# Mutations in a minibinder against a response regulatory domain

The target was a response regulatory domain-containing protein from Alphaproteobacteria.

Target sequence: MQVLIVESSPEIGRLWQRHLERQGMSVSLVAGQDEALQKLQTTAPDLIVLDLVLGDGSAFAIADYANYRHPDTRVIFTTNSSFFSDGSIFQHVANACAFLPKEVDPEDLTAMVEHYGKAAS

Starting binder: SKEEEMRRLLDEYIRLLKEARSYEETLRIEDEYLRRAERDFPEEYAEFYEVLVFLQEKFSAPFQ

Here is the predicted structure of the unmutated complex.
């Protein structure tokens, strides 16, 4: 399973990367929109873990590009607020499969990635 | 509660966008609701910004 993490915090991104790699996943970590779009031009990940608020760029622009370029790729958004994690906006994002708070336990994130990454394949 | 107020704001926004009759009307709705979100929910504003802008773009697509 190939996973792309788009996360501006290197500490959070590396923590998640370590947990996913321990499960045998191939993981790329980028910090913002430009790097994410460059990666998506050359790679079709099974799943993207995508920070809703990027320091540089738009998470929804990344998700839209992924949907256009890689229609089988799924997206898990991560959010700072539990309000947005209730899924109320799922119906408006075609490739979104979950919204998770960034405080999520890395083991729970890993389980969600495994679940939705397998469904994509 | 704060969560109830945030939900009302988002539900109203979506309803108004669905009823909008022009691209310019969707922009006016977005501007108003971004100002309200910044005023009333400053801690969540960055996320509201991303969501409200995305929804405006989505619901304005038929006018383009």
């Amino acid at each position: 399973m190939q996973v792309l993490i788009v996360e501006s915090s290197p500490e959070i991104g590396r923590l998640w990367q370590r947990h996913l790699e321990r499960q045998g996943m191939s993981v790329s970590l980028v910090a913002g929109q430009d790097e994410a779009l460059q990666k998506l031009q050359t790679t079709a990940p099974d799943l993207i873990v995508l920070d809703l608020v990027l320091g540089d760029g738009s998470a929804f622009a990344i998700a839209d590009y992924a949907n256009y370029r890689h229609p089988d790729t799924r997206v898990i958004f991560t959010t700072n607020s539990s309000f947005f994690s209730d899924g109320s906006i799922f119906q408006h994002v075609a490739n979104a499969c979950a919204f998770l708070p960034k405080e999520v336990d890395p083991e729970d994130l890993t389980a969600m990635v495994e679940h939705y990454g397998k469904a994509a394949s | 509660s704060k969560e109830e107020e945030m939900r009302r704001l988002l539900d109203e926004y979506i309803r108004l966008l669905k009823e909008a009759r022009s691209y310019e009307e969707t922009l006016r709705i977005e501007d108003e609701y971004l100002r309200r979100a910044e005023r009333d929910f400053p801690e969540e504003y960055a996320e509201f910004y991303e969501v409200l802008v995305f929804l405006q773009e989505k619901f304005s697509a038929p006018f383009q």

All structures and effects on binding described here were computed by a predictive model, not measured.

## F48W

F48W left predicted binding about unchanged. In binder helix 3, F48 lay against target F84, and tryptophan also reached target F83, while binder E47 lost its hydrogen bond to the target S81 backbone. The starting design remained the reference, the best design so far.

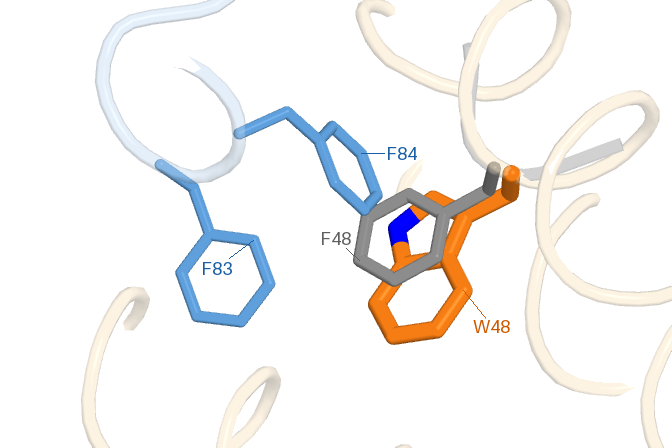
F48W beside target F83 and F84, with the old side chain gray, the new one orange and target residues blue. These views use one predicted model apiece and draw its polar contacts as dashes; the text follows the consensus of the predictions, so the two can differ.

## E3D

E3D came out level with the reference in the prediction. Shortening this helix 1 side chain left it only grazing target F83, while binder V51 gained contact with target F60.

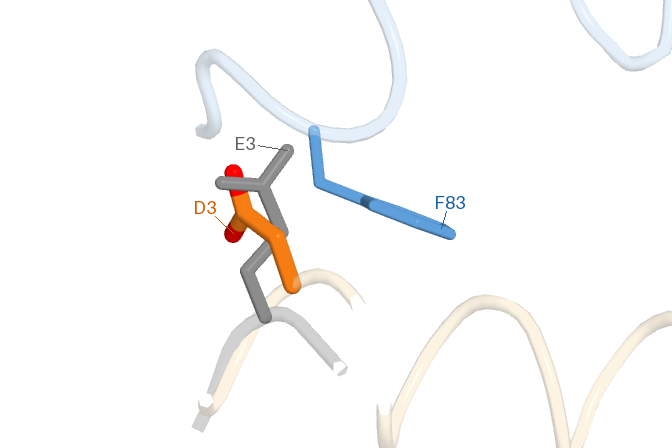
E3D beside target F83.

## F48W/F54M

F48W/F54M was predicted to stabilize the complex and became the reference. Binder W48 again spanned target F83 and F84, and M54 kept the phenylalanine's partners, target F60, H92 and V93. Since F48W alone had been neutral, the gain probably came from methionine, by itself or together with W48. Its flexible chain may have fitted this largely nonpolar patch better than a rigid ring.

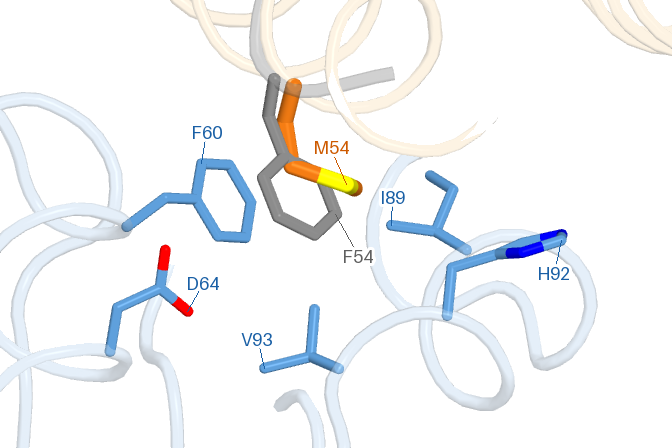
F54M among target F60, D64, I89, H92 and V93.

## V53K

V53K came out ahead in the prediction and was carried forward. Binder V53 had no consistent partner, whereas lysine lay against target F60, whose ring could suit both its hydrocarbon stem and its charge. Binder E50 left that ring and gained a hydrogen bond to target S58, while binder K58 lost a salt bridge to target D64, so the benefit may have reflected a wider rearrangement.

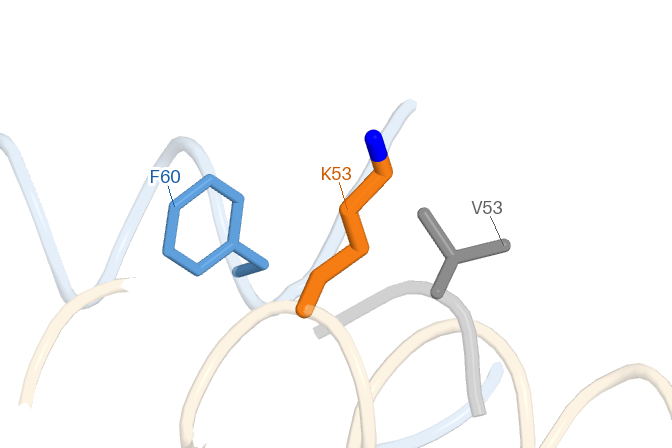
V53K beside target F60.

## W48Y

The W48Y mutant was expected to be a weaker binder. Tyrosine kept target F84 but lost F83. Phenylalanine had also lacked that contact at no apparent cost, so the penalty may have come from placing a hydroxyl in nonpolar surroundings.

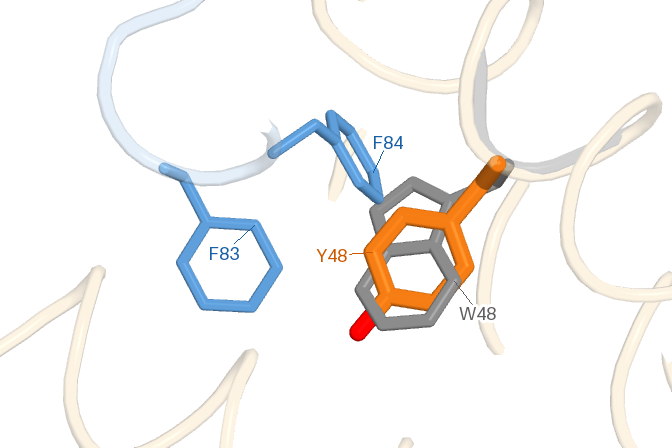
W48Y beside target F83 and F84.

## W48F/M54H

W48F/M54H was predicted to destabilize the complex. Binder position 48 lost target F83, and position 54 traded contact with target F77 for a hydrogen bond to the target H92 backbone. Binder E50 also lost hydrogen bonds to target S58 and A59. This mutant alone could not separate the two mutations.

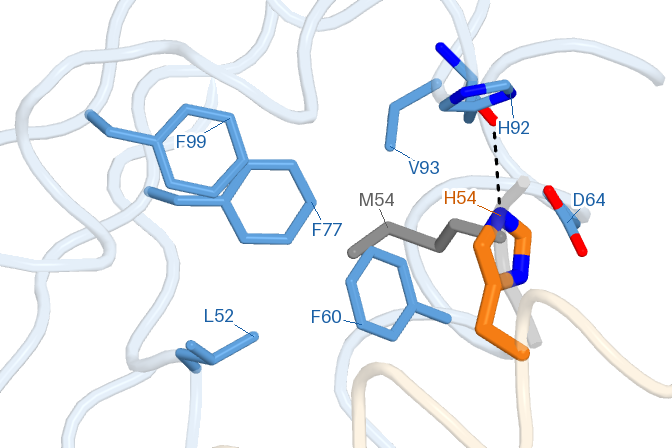
M54H among target residues including F60, F77, H92 and V93.

## V51D

V51D came out far behind in the prediction. Valine had rested against target F84 and I89, and the mutant could not be placed reliably on the target. Burying a charge in this hydrophobic patch was the likely cost.

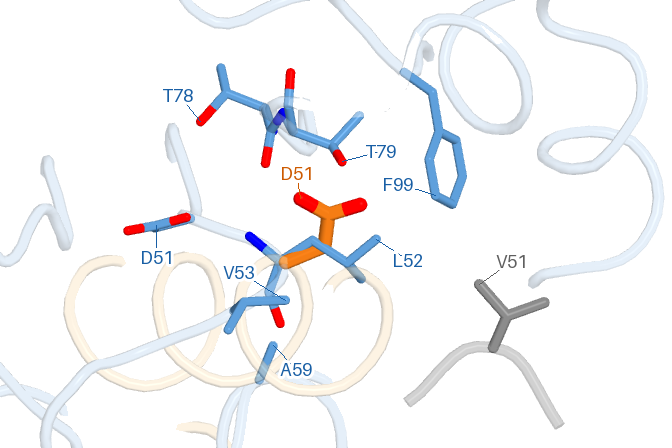
V51D laid onto the reference pose, near target residues including L52, V53, T79 and F99.

## M54H

With M54H alone, weaker binding was expected. Histidine kept target F60 but lost F77, and binder E50 again lost its hydrogen bond to target S58. A polar ring seemed a poor substitute for methionine, which could also explain the W48F/M54H result.

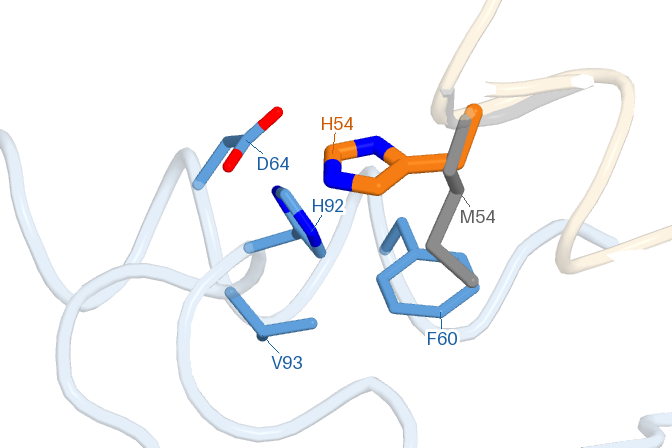
M54H near target F60, D64, H92 and V93, with the reference laid onto the mutant's pose.

## E44H/E50Q

E44H/E50Q was predicted to destabilize the complex severely. In a binder loop, E44 had only brushed target F84, and histidine met target S81. Binder E50 had hydrogen-bonded to target S58 and the backbone of A59 and F60, whereas glutamine merely rested on F60. Losing a carboxylate suited to those backbone amides was a plausible cause, although neither mutation was tested alone.

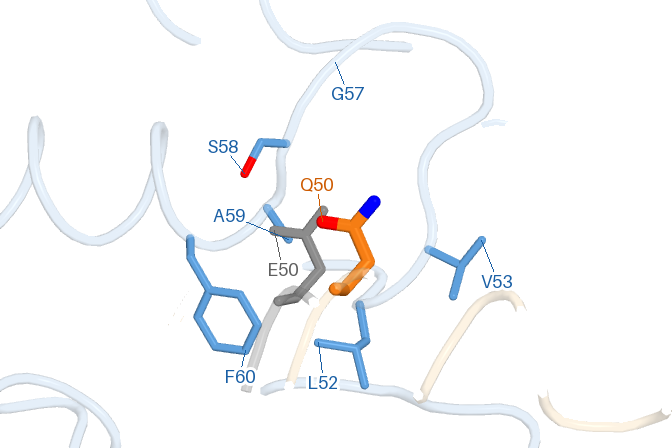
E50Q near target residues including S58, A59 and F60.

## K18I

K18I fell behind the reference in the prediction. This helix 1 lysine had scarcely reached target H92, and isoleucine had no lasting contact. Binder E50 lost its hold on target L52 and S58, but the local contacts did not explain why.

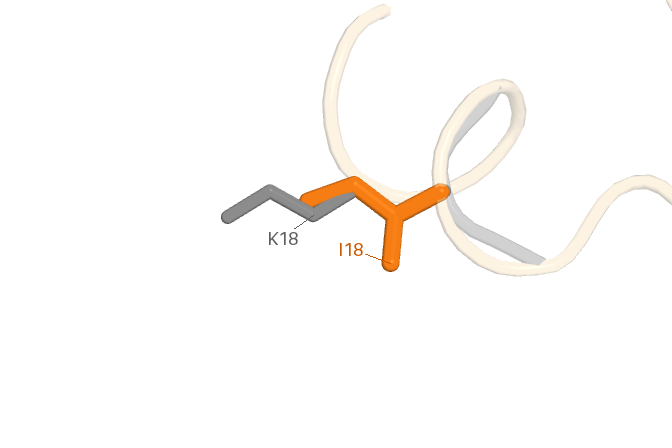
K18I with the reference laid onto the mutant's pose and no target residue close enough to draw.

## K58S

The K58S mutant was expected to be a stronger binder and became the reference. Lysine had lain against target H92 and hydrogen-bonded to its backbone, while serine bonded to the backbones of both H92 and A94. Binder V51 also gained target L52, and binder F59 regained H92. The small polar side chain may have let helix 3 settle closer.

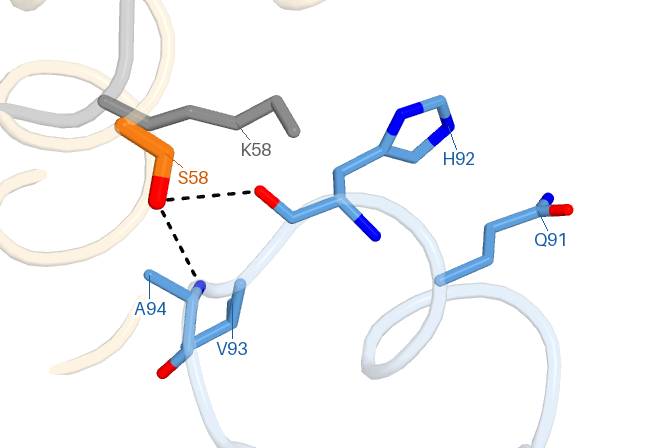
K58S beside target Q91, H92, V93 and A94.

## R7I/S58I

For R7I/S58I, the prediction was a much less stable complex. Binder I7 touched target F83 as arginine had. Binder I58 met target V93 but, lacking a hydroxyl, lost both of serine's backbone hydrogen bonds, and binder E50 lost its bond to target S58. The contacts pointed to binder position 58, though R7I could have contributed.

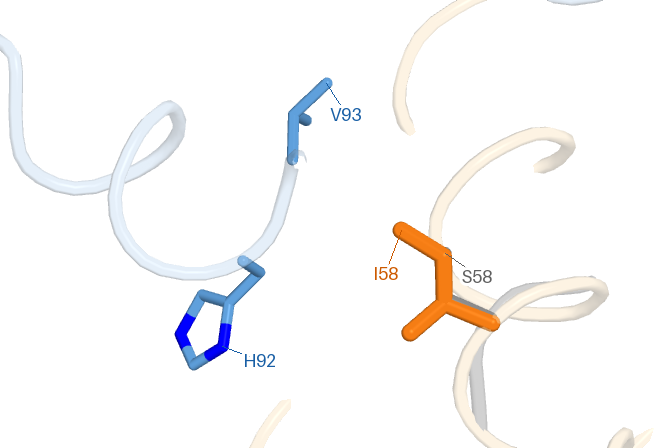
S58I beside target H92 and V93, with the reference laid onto the mutant's pose.

## E47V

E47V came out behind in the prediction. Valine retained target L52, V53 and F84 but lost S81. Binder W48 also lost target F83, and binder V51 lost target L52, suggesting that the longer glutamate helped seat its neighbours.

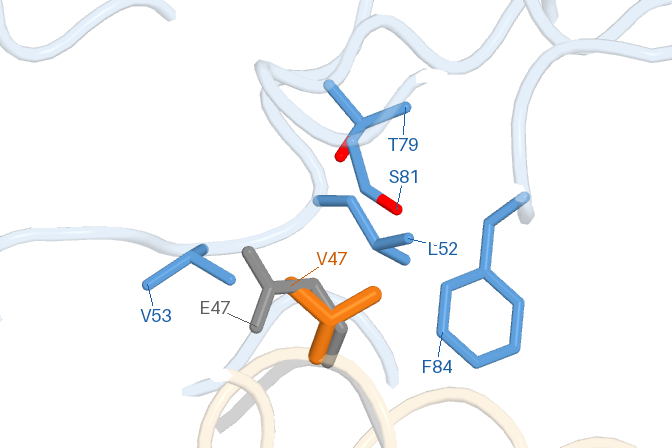
E47V among target L52, V53, T79, S81 and F84.

## V51I

V51I made no clear difference to predicted stability and was not kept. Isoleucine preserved contact with target L52 and F84 and added I89 and F99. The site apparently had room for a larger hydrophobic residue, but valine sufficed.

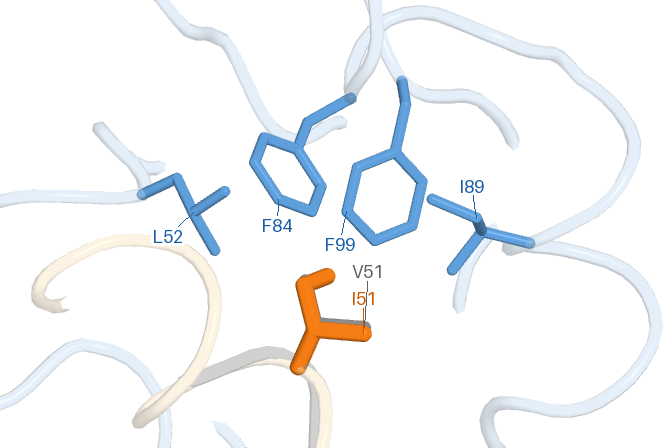
V51I among target L52, F84, I89 and F99.

## K53N

The K53N mutant was expected to bind about as well as the reference, which kept its lysine. Asparagine also lay against target F60, so the earlier gain from V53K probably did not require a positive charge.

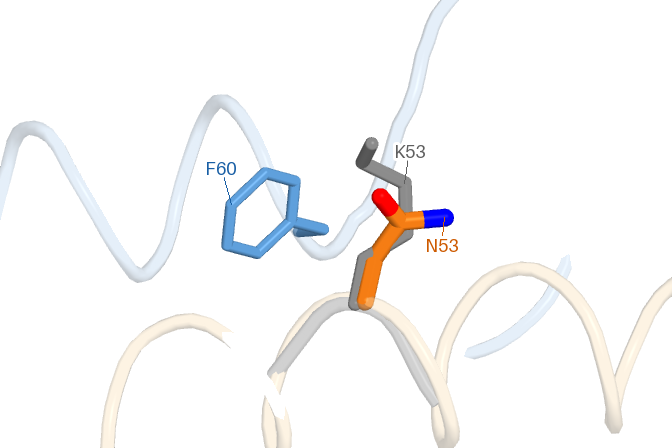
K53N beside target F60.

## W48F

W48F came out about even in the prediction, and tryptophan stayed. Phenylalanine held target F84 and gave up F83. This agreed with the neutral F48W result and further implicated position 54 in both double mutants involving these sites.

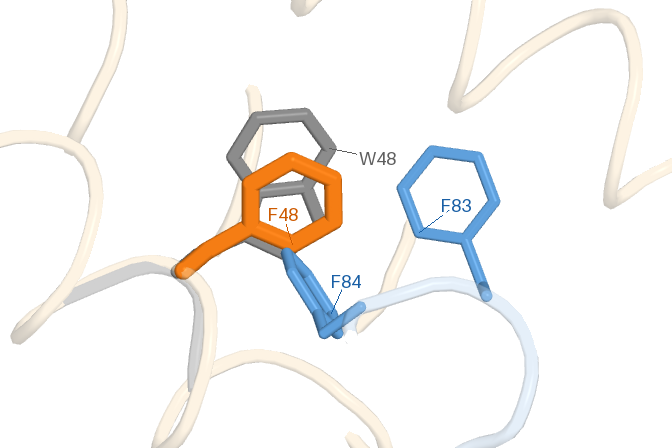
W48F beside target F83 and F84.

## M54H in the K58S background

M54H, repeated on the reference carrying K58S, was predicted to destabilize the complex greatly. Methionine by then contacted target F60, F77, V93 and F99, of which histidine kept only F60. A new hydrogen bond to the target H92 backbone apparently could not repay the lost packing, and binder E50 again lost its bond to target S58.

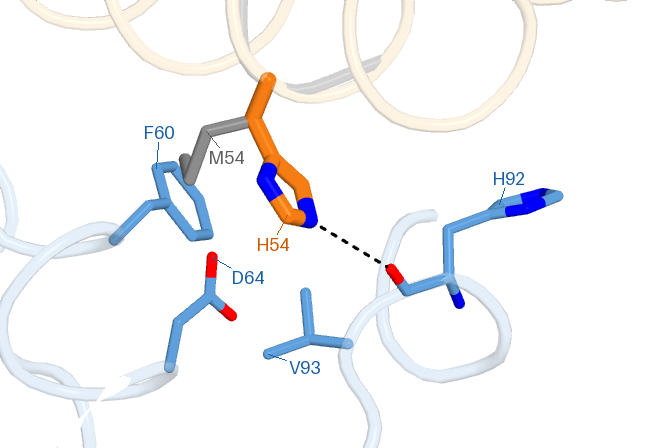
M54H near target F60, D64, H92 and V93, with the reference laid onto the mutant's pose.

## F48W/V53K/F54M/K58S

The best design overall carried F48W/V53K/F54M/K58S. It came out far ahead of the starting binder in the prediction, with a confidently modelled interface.

Final binder: SKEEEMRRLLDEYIRLLKEARSYEETLRIEDEYLRRAERDFPEEYAEWYEVLKMLQESFSAPFQ

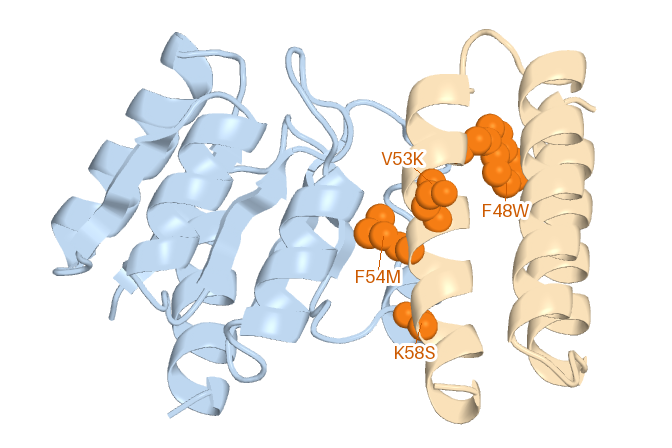
The final complex, with the target pale blue, the binder pale orange and the mutated side chains as orange spheres.

## What the predictions favored

Binder helix 3 carried most of the interface, and the predictions favored a nonpolar centre on it. Methionine did best at position 54, against target F60, F77, V93 and F99. Valine or isoleucine suited position 51, against target L52 and F84, and phenylalanine or tryptophan suited position 48, against target F84. Helix 1 added contacts to target F83 through E3, M6, R7 and L10.

Around that centre, the favored binder residues were polar. Serine at 58 bonded to the target H92 and A94 backbone, glutamate at 47 reached target S81, and either lysine or asparagine at 53 covered target F60. Glutamate at 50, bonded to target S58, A59 and F60, also looked worth preserving, although it was never mutated alone.

The predictions argued against aspartate at binder position 51, histidine at 54, tyrosine at 48, valine at 47 and isoleucine at 18, and against the pairs E44H/E50Q and R7I/S58I, both of which removed hydrogen bonds to the target backbone. Extra contact from a bulkier side chain at 48 or 51 brought no predicted gain by itself.